A patch where a helix, a loop and a strand meet poses a mixed chemical problem: a binder has to cover nonpolar side chains while finding hydrogen-bond partners for the backbone groups that it shields from water. Here the surface belonged to a peptidase inhibitor I78 family protein from Pseudomonas, and the binder was a nanobody. All structures and effects described are a model's predictions, plausible but unverified by experiment.

The target sequence was: MREDDPARFGPFSLTRKISMTNEEVLQTLAHLVGTRYVPELKGTICALTGRTRVVGPNEMSTRDYDAERIQIKADADLMIQSFAFN

The starting nanobody was: QWQLVESGGGLVQAGGSLRLSCTASGRTFSIAIMGWYRQTAGNEREWVAYINTGGNANYADSVKGRFTISRDNAKNTVYLQMNSLKPEDTAVYYCAASSPSSGLLRTPDNVSSWGQGTPVTVSS

Folding the sequences together gives this model.
Amino acid sequence: MREDDPARFGPFSLTRKISMTNEEVLQTLAHLVGTRYVPELKGTICALTGRTRVVGPNEMSTRDYDAERIQIKADADLMIQSFAFN
Amino acid sequence: QWQLVESGGGLVQAGGSLRLSCTASGRTFSIAIMGWYRQTAGNEREWVAYINTGGNANYADSVKGRFTISRDNAKNTVYLQMNSLKPEDTAVYYCAASSPSSGLLRTPDNVSSWGQGTPVTVSS
């Protein structure tokens, strides 16, 4: 049984596990969907999420699989459509 | 999935105004891209407007300047203020929600949750 009960997190707290889940990343980045992509946004996303691997729209790099890497999806006008993880 | 409940529809004279409301529950509202679609009998649902989590709004050309979408995150509610209504605005209006991983609400394929609809009739 796992709940956010302070008594369960007493002296053996797991607060040092501060990395965001992909769902928490989506929550953090939600306000960007429907806004125009600019290259400076990659650094902002790294700072907001703690993720180090962020790929902009239409970037041509060879990619390995990485479930924590953020992929920025945009349309032809650079309007951000969604975020994916791979 | 969000549960979405619309209200505020009804009968109004051409040139008049209505405000639609949609209250969301069941999932975090602050991540939802919220929007409105409308549908007449025998036709596909037509996108009207959406608003992202930061308040950035987009409108179909047919409603620009007459309709305003807004949101109140404290009340888990999105609004559609419809001014200068025309008979061609007559439709069932549907609240729609999507997530940041599903995409923008310009296509019904991106919609994660639909409301049941609220009918709007604009008489001459």

Numbering runs sequentially along each chain and follows no antibody scheme. All substitutions were in the nanobody, whose binding loops are CDR1, CDR2 and CDR3.

The first step, N to R at position 58 in CDR2, had an essentially neutral predicted effect. The starting design could not be placed reliably on the target, and the longer, charged arginine only grazed target M79. The substitution was not kept.

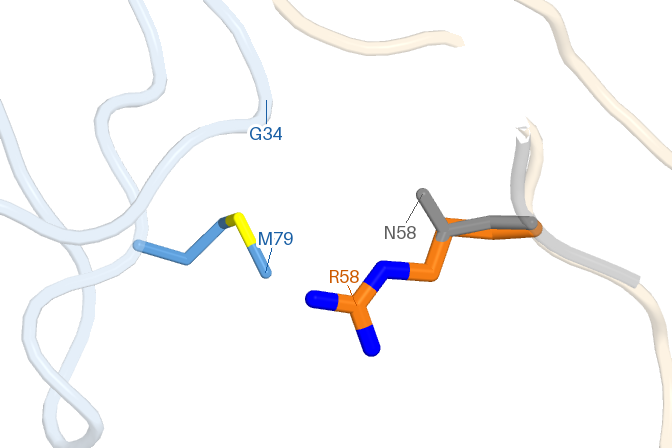
N to R at position 58 is shown with the old side chain in gray, the new one in orange, and target G34 and M79 in blue. These views use one predicted model apiece and draw its polar contacts as dashes; the description keeps to bonds found in a majority of the models.

Next, I to L at position 33 in CDR1 was paired with S to R at position 101 in CDR3, a combination expected to enhance affinity. A defined complex emerged, with binder L33 against target V33 and binder R101 against target L26 and F85. Arginine's long hydrocarbon stem and flat charged tip can lie along such nonpolar groups, but neither substitution could be credited alone. This became the best design so far.

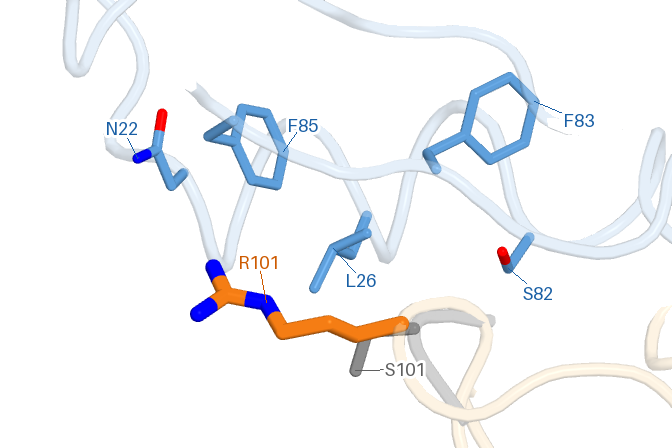
S to R at position 101 is shown with target N22, L26, S82, F83 and F85.

The third step combined L to H at position 33, G to Y at 54, P to A at 100 and R to Y at 101. The predicted effect was strongly negative, and the variant, lacking a reliable placement, was dropped. Besides replacing both new packing residues, it removed binder P100, which had rested on target A30 and shared a backbone hydrogen bond with target F83. Proline's rigidity may have supported that pairing, although no single cause was isolated.

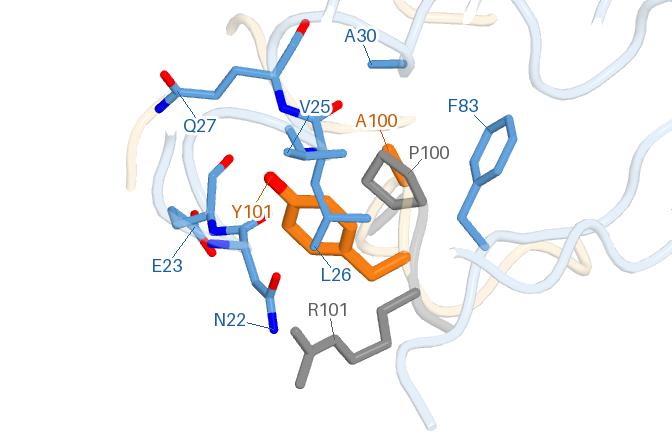
R to Y at position 101 and P to A at 100 are overlaid on the earlier pose, near target L26, A30 and F83.

Changing I to V at position 31 in CDR1 was expected to reduce affinity sharply. Binder I31 had lain against L26 and Q27 of the target helix, and with one carbon fewer the complex became uncertain. Isoleucine's extra reach may have mattered in this particular background, and it was retained.

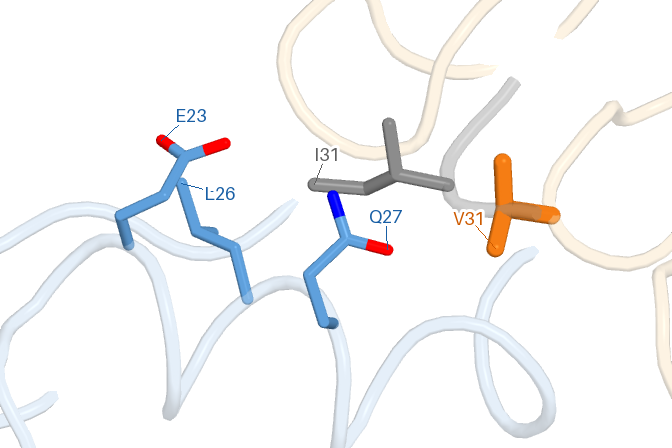
I to V at position 31 is shown beside target E23, L26 and Q27.

For G to I at position 54 in CDR2, the predicted effect was strongly positive. Glycine had scarcely reached target H31, whereas isoleucine packed against it, plausibly covering an exposed part of the ring. Neighboring contacts shifted too. Binder I31 exchanged target L26 for A30, binder T53 moved its hydrogen bond from the backbone of target H31 to that of A30, and binder N52 lost its bond to the H31 backbone. The substitution joined the best design so far.

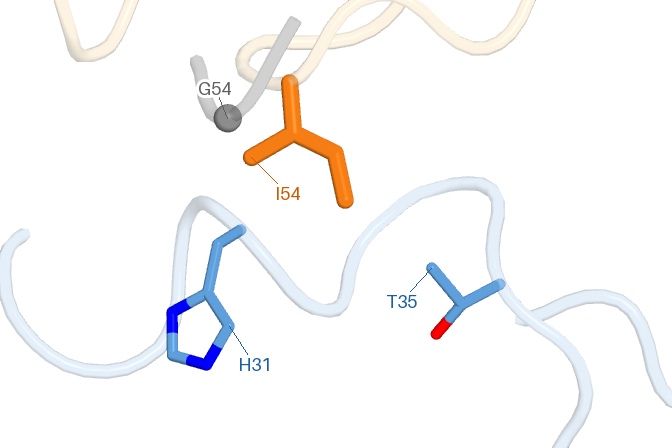
G to I at position 54 is shown with target H31 and T35.

Together, I to W at position 31, N to Y at 52, N to F at 58 and G to A at 103 were expected to reduce affinity greatly. Binder N52 had been hydrogen-bonded to the backbone of target V33, a geometry that tyrosine would hardly reproduce. That loss, or crowding by the larger side chains, might explain why no dependable complex remained. None was kept.

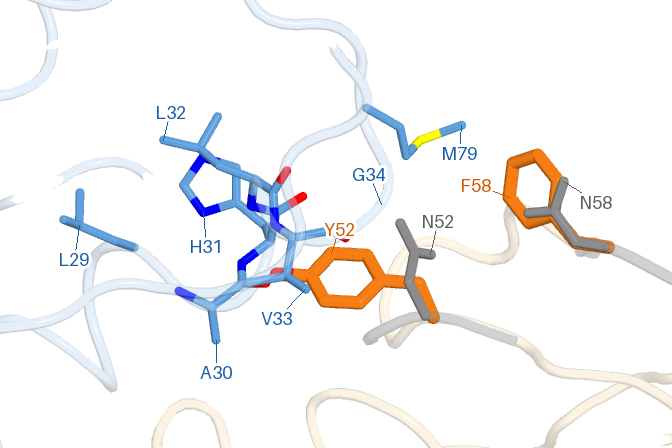
N to Y at position 52 and N to F at 58 are overlaid on the earlier pose, near target H31, V33, G34 and M79.

I to V at position 31 was then tried with binder I54 present, and the predicted effect was again strongly negative. Isoleucine had been touching target Q27 and A30, and shortening it left the nanobody's placement unresolved, so it stayed.

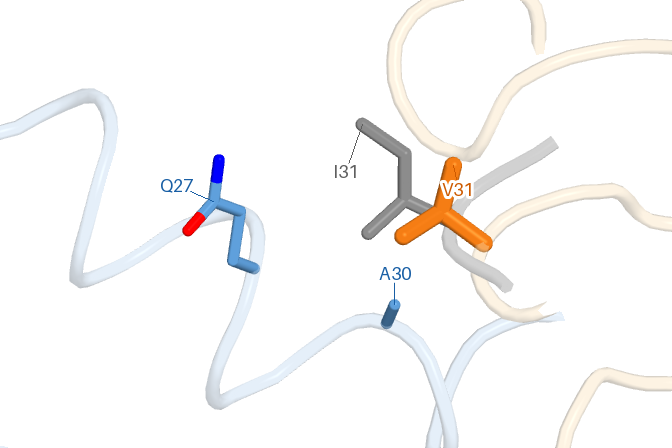
I to V at position 31 is shown with target Q27 and A30.

A large negative effect was predicted for L to F at position 33. Leucine had made an aliphatic contact with target V33, while phenylalanine gave no convincing complex and was discarded. Since both are hydrophobic, shape probably mattered here.

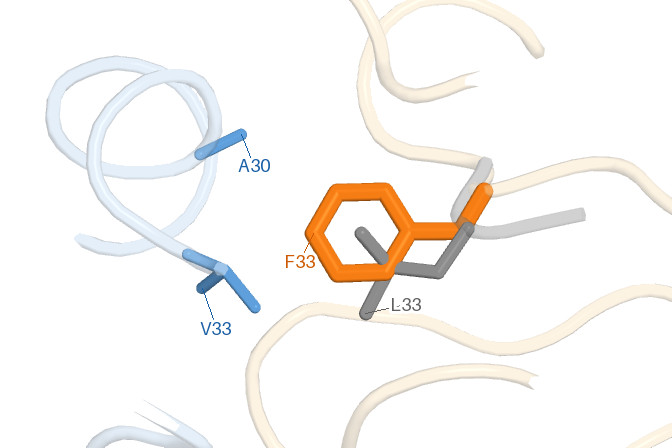
L to F at position 33 is shown beside target A30 and V33.

The substitution R to G at position 106 in CDR3 was expected to reduce affinity severely and was set aside. Binder R106 had no persistent partner on the target, so the contacts did not explain the loss of a defined complex.

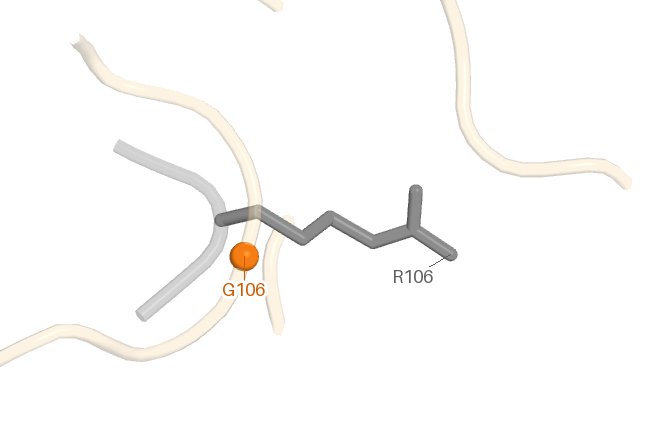
R to G at position 106 is shown, with no target residue near enough to draw.

The tenth step brought together I to V at position 31, N to R at 58, R to G at 106 and, also in CDR3, S to D at 112. Its predicted effect was positive, and all four entered the best design so far. The contacts offered no explanation: binder V31 met target Q27 and A30 as isoleucine had, binder R58 brushed target M79, and binder G106 and D112 made no lasting contact. Two substitutions that had been very unfavorable alone were thus accepted in company, suggesting that their effects depended on the surrounding sequence.

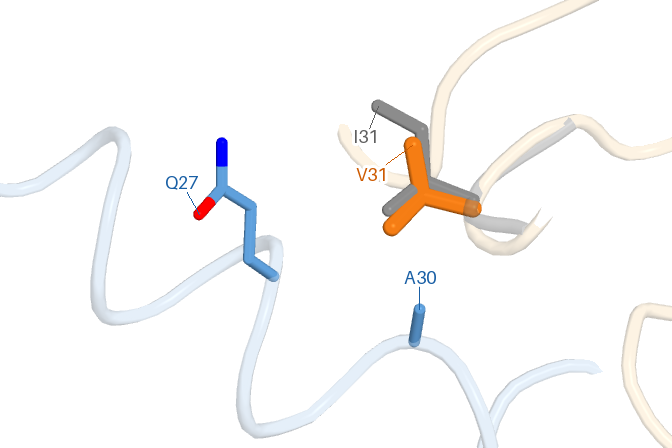
I to V at position 31 is shown next to target Q27 and A30.

With T to Q at position 53 and I to N at 54, the predicted effect was strongly negative, and both were rejected. Binder T53 had bonded to the backbone of target A30, and binder I54 had covered target H31. A longer polar group at one position and less nonpolar surface at the other could each have contributed to the uncertain placement that followed.

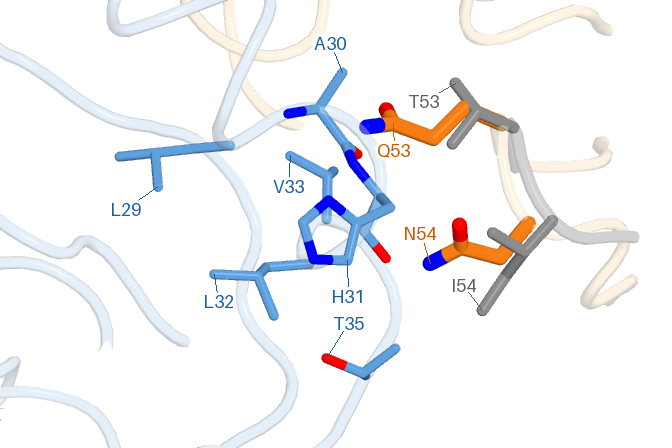
T to Q at position 53 and I to N at 54 are overlaid on the earlier pose, near target A30, H31, V33 and T35.

Another step joined L to I at position 33, S to K at 102, G to A at 103 and L to H at 104, and was expected to reduce affinity markedly. Binder S102 and G103 had only skimmed the target strand, but binder L104 had nestled among target V33, G34, M79 and Q81, pairing its backbone with that of Q81. A polar histidine there was one plausible reason why no clear complex formed. The set was dropped.

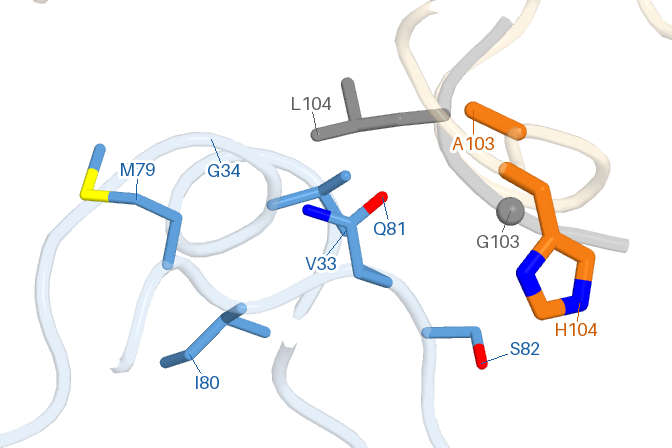
L to H at position 104 and G to A at 103 are shown with target V33, G34, M79, Q81 and S82.

The reversal V to I at position 31 left predicted affinity about the same. Either side chain rested on target Q27 and A30, and the extra carbon no longer seemed to matter. Valine stayed.

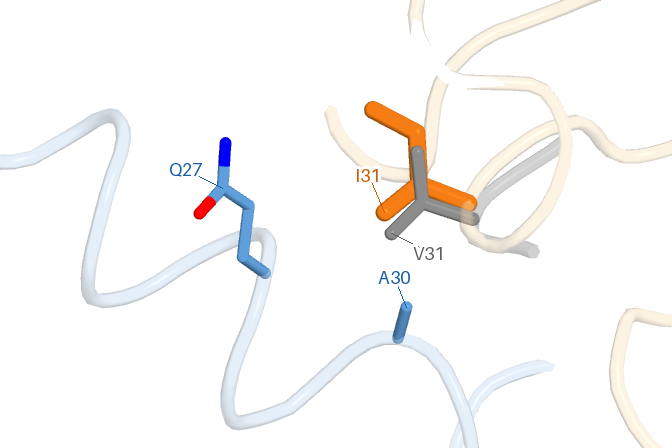
V to I at position 31 is shown with target Q27 and A30.

R to W at position 101 had a strongly negative predicted effect and was not adopted. Arginine had fitted against target L26 and F85, whereas tryptophan left the binding geometry in doubt. Its rigid rings may have been unable to follow the flexible chain's path, or the charge may have mattered.

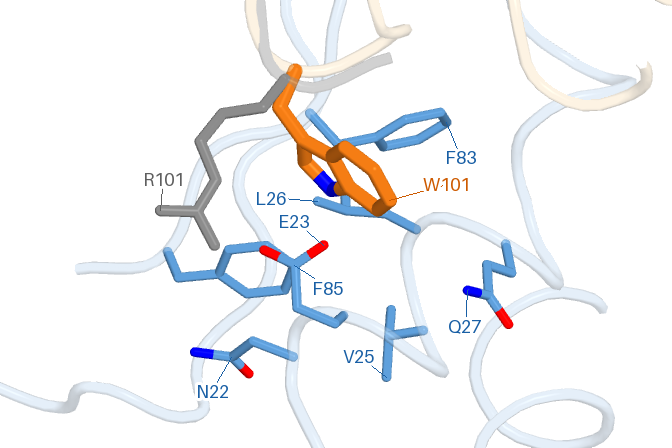
R to W at position 101 is overlaid on the earlier pose, near target E23, L26, F83 and F85.

Combining T to I at position 53, P to V at 100, R to L at 101 and L to F at 104 was expected to reduce affinity steeply. The nanobody gave up the hydroxyl available to the backbone of target A30, along with the CDR3 side chains that had fitted the helix and strand. Nonpolar replacements yielded no trustworthy complex and were discarded, their separate effects unknown.

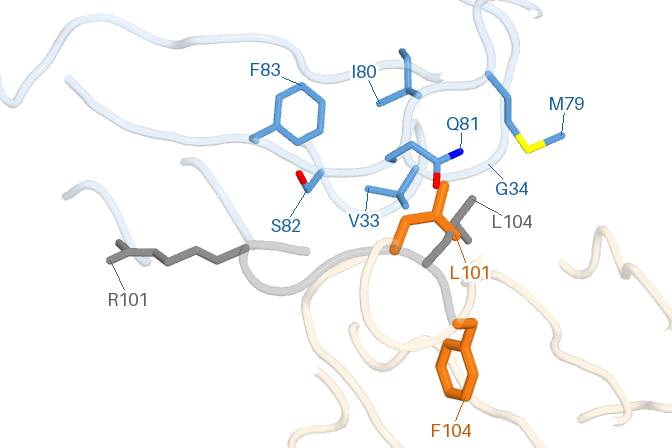
L to F at position 104 and R to L at 101 are overlaid on the earlier pose, near target V33, M79, Q81 and F83.

For L to Y at position 33, the predicted effect was strongly negative. Leucine's contact with target V33 gave way to an undefined complex, as it had with phenylalanine, again suggesting a poor fit for a ring. Leucine was kept.

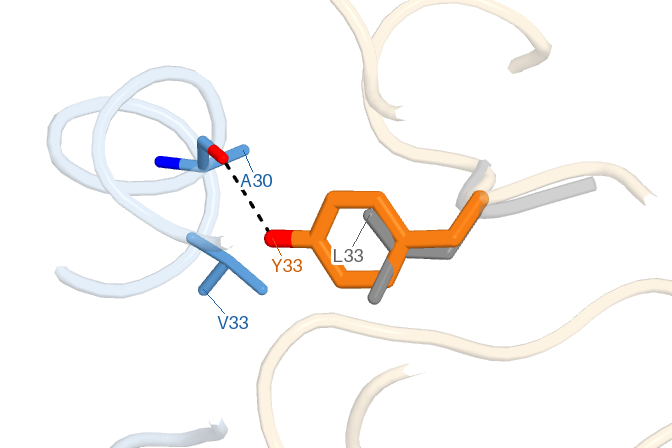
L to Y at position 33 is shown beside target A30 and V33.

The best design overall came from the tenth step and was predicted to bind far better than the start, with a well-defined interface. It carried I to V at position 31, I to L at 33, G to I at 54, N to R at 58, S to R at 101, R to G at 106 and S to D at 112.

Its sequence was: QWQLVESGGGLVQAGGSLRLSCTASGRTFSVALMGWYRQTAGNEREWVAYINTIGNARYADSVKGRFTISRDNAKNTVYLQMNSLKPEDTAVYYCAASSPRSGLLGTPDNVDSWGQGTPVTVSS

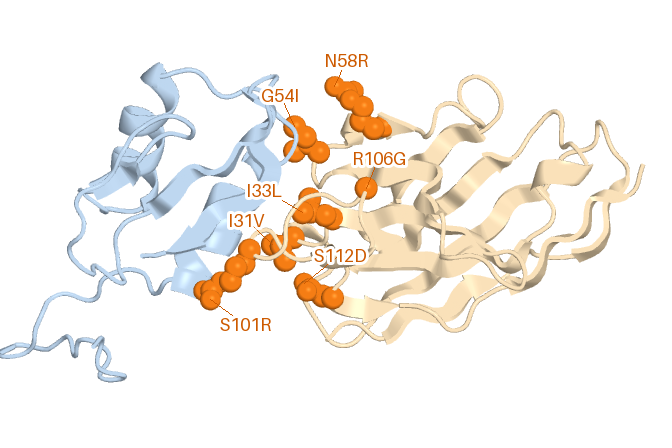
The whole complex is shown with the target in pale blue, the nanobody in pale orange, and side chains that differ from the start as orange spheres.

Against this target, the predictions favored closely fitted, mostly aliphatic packing around hydrogen bonds to the target backbone. Along the helix and loop, that meant binder valine or isoleucine at 31 against target Q27 and A30, leucine at 33 against target V33, and isoleucine at 54 against target H31, with the binder's small polar N52 and T53 reaching the backbone. In CDR3, they favored P100 and L104 pairing with the backbone of target F83 and Q81, and R101 lying across target L26 and F85.

They disfavored aromatic rings at binder position 33, tryptophan at 101, and the combinations that disturbed 52, 53, 100 or 104. Valine at 31 and glycine at 106 were accepted only as part of a larger set of substitutions, so neither should be assumed to transfer to another background.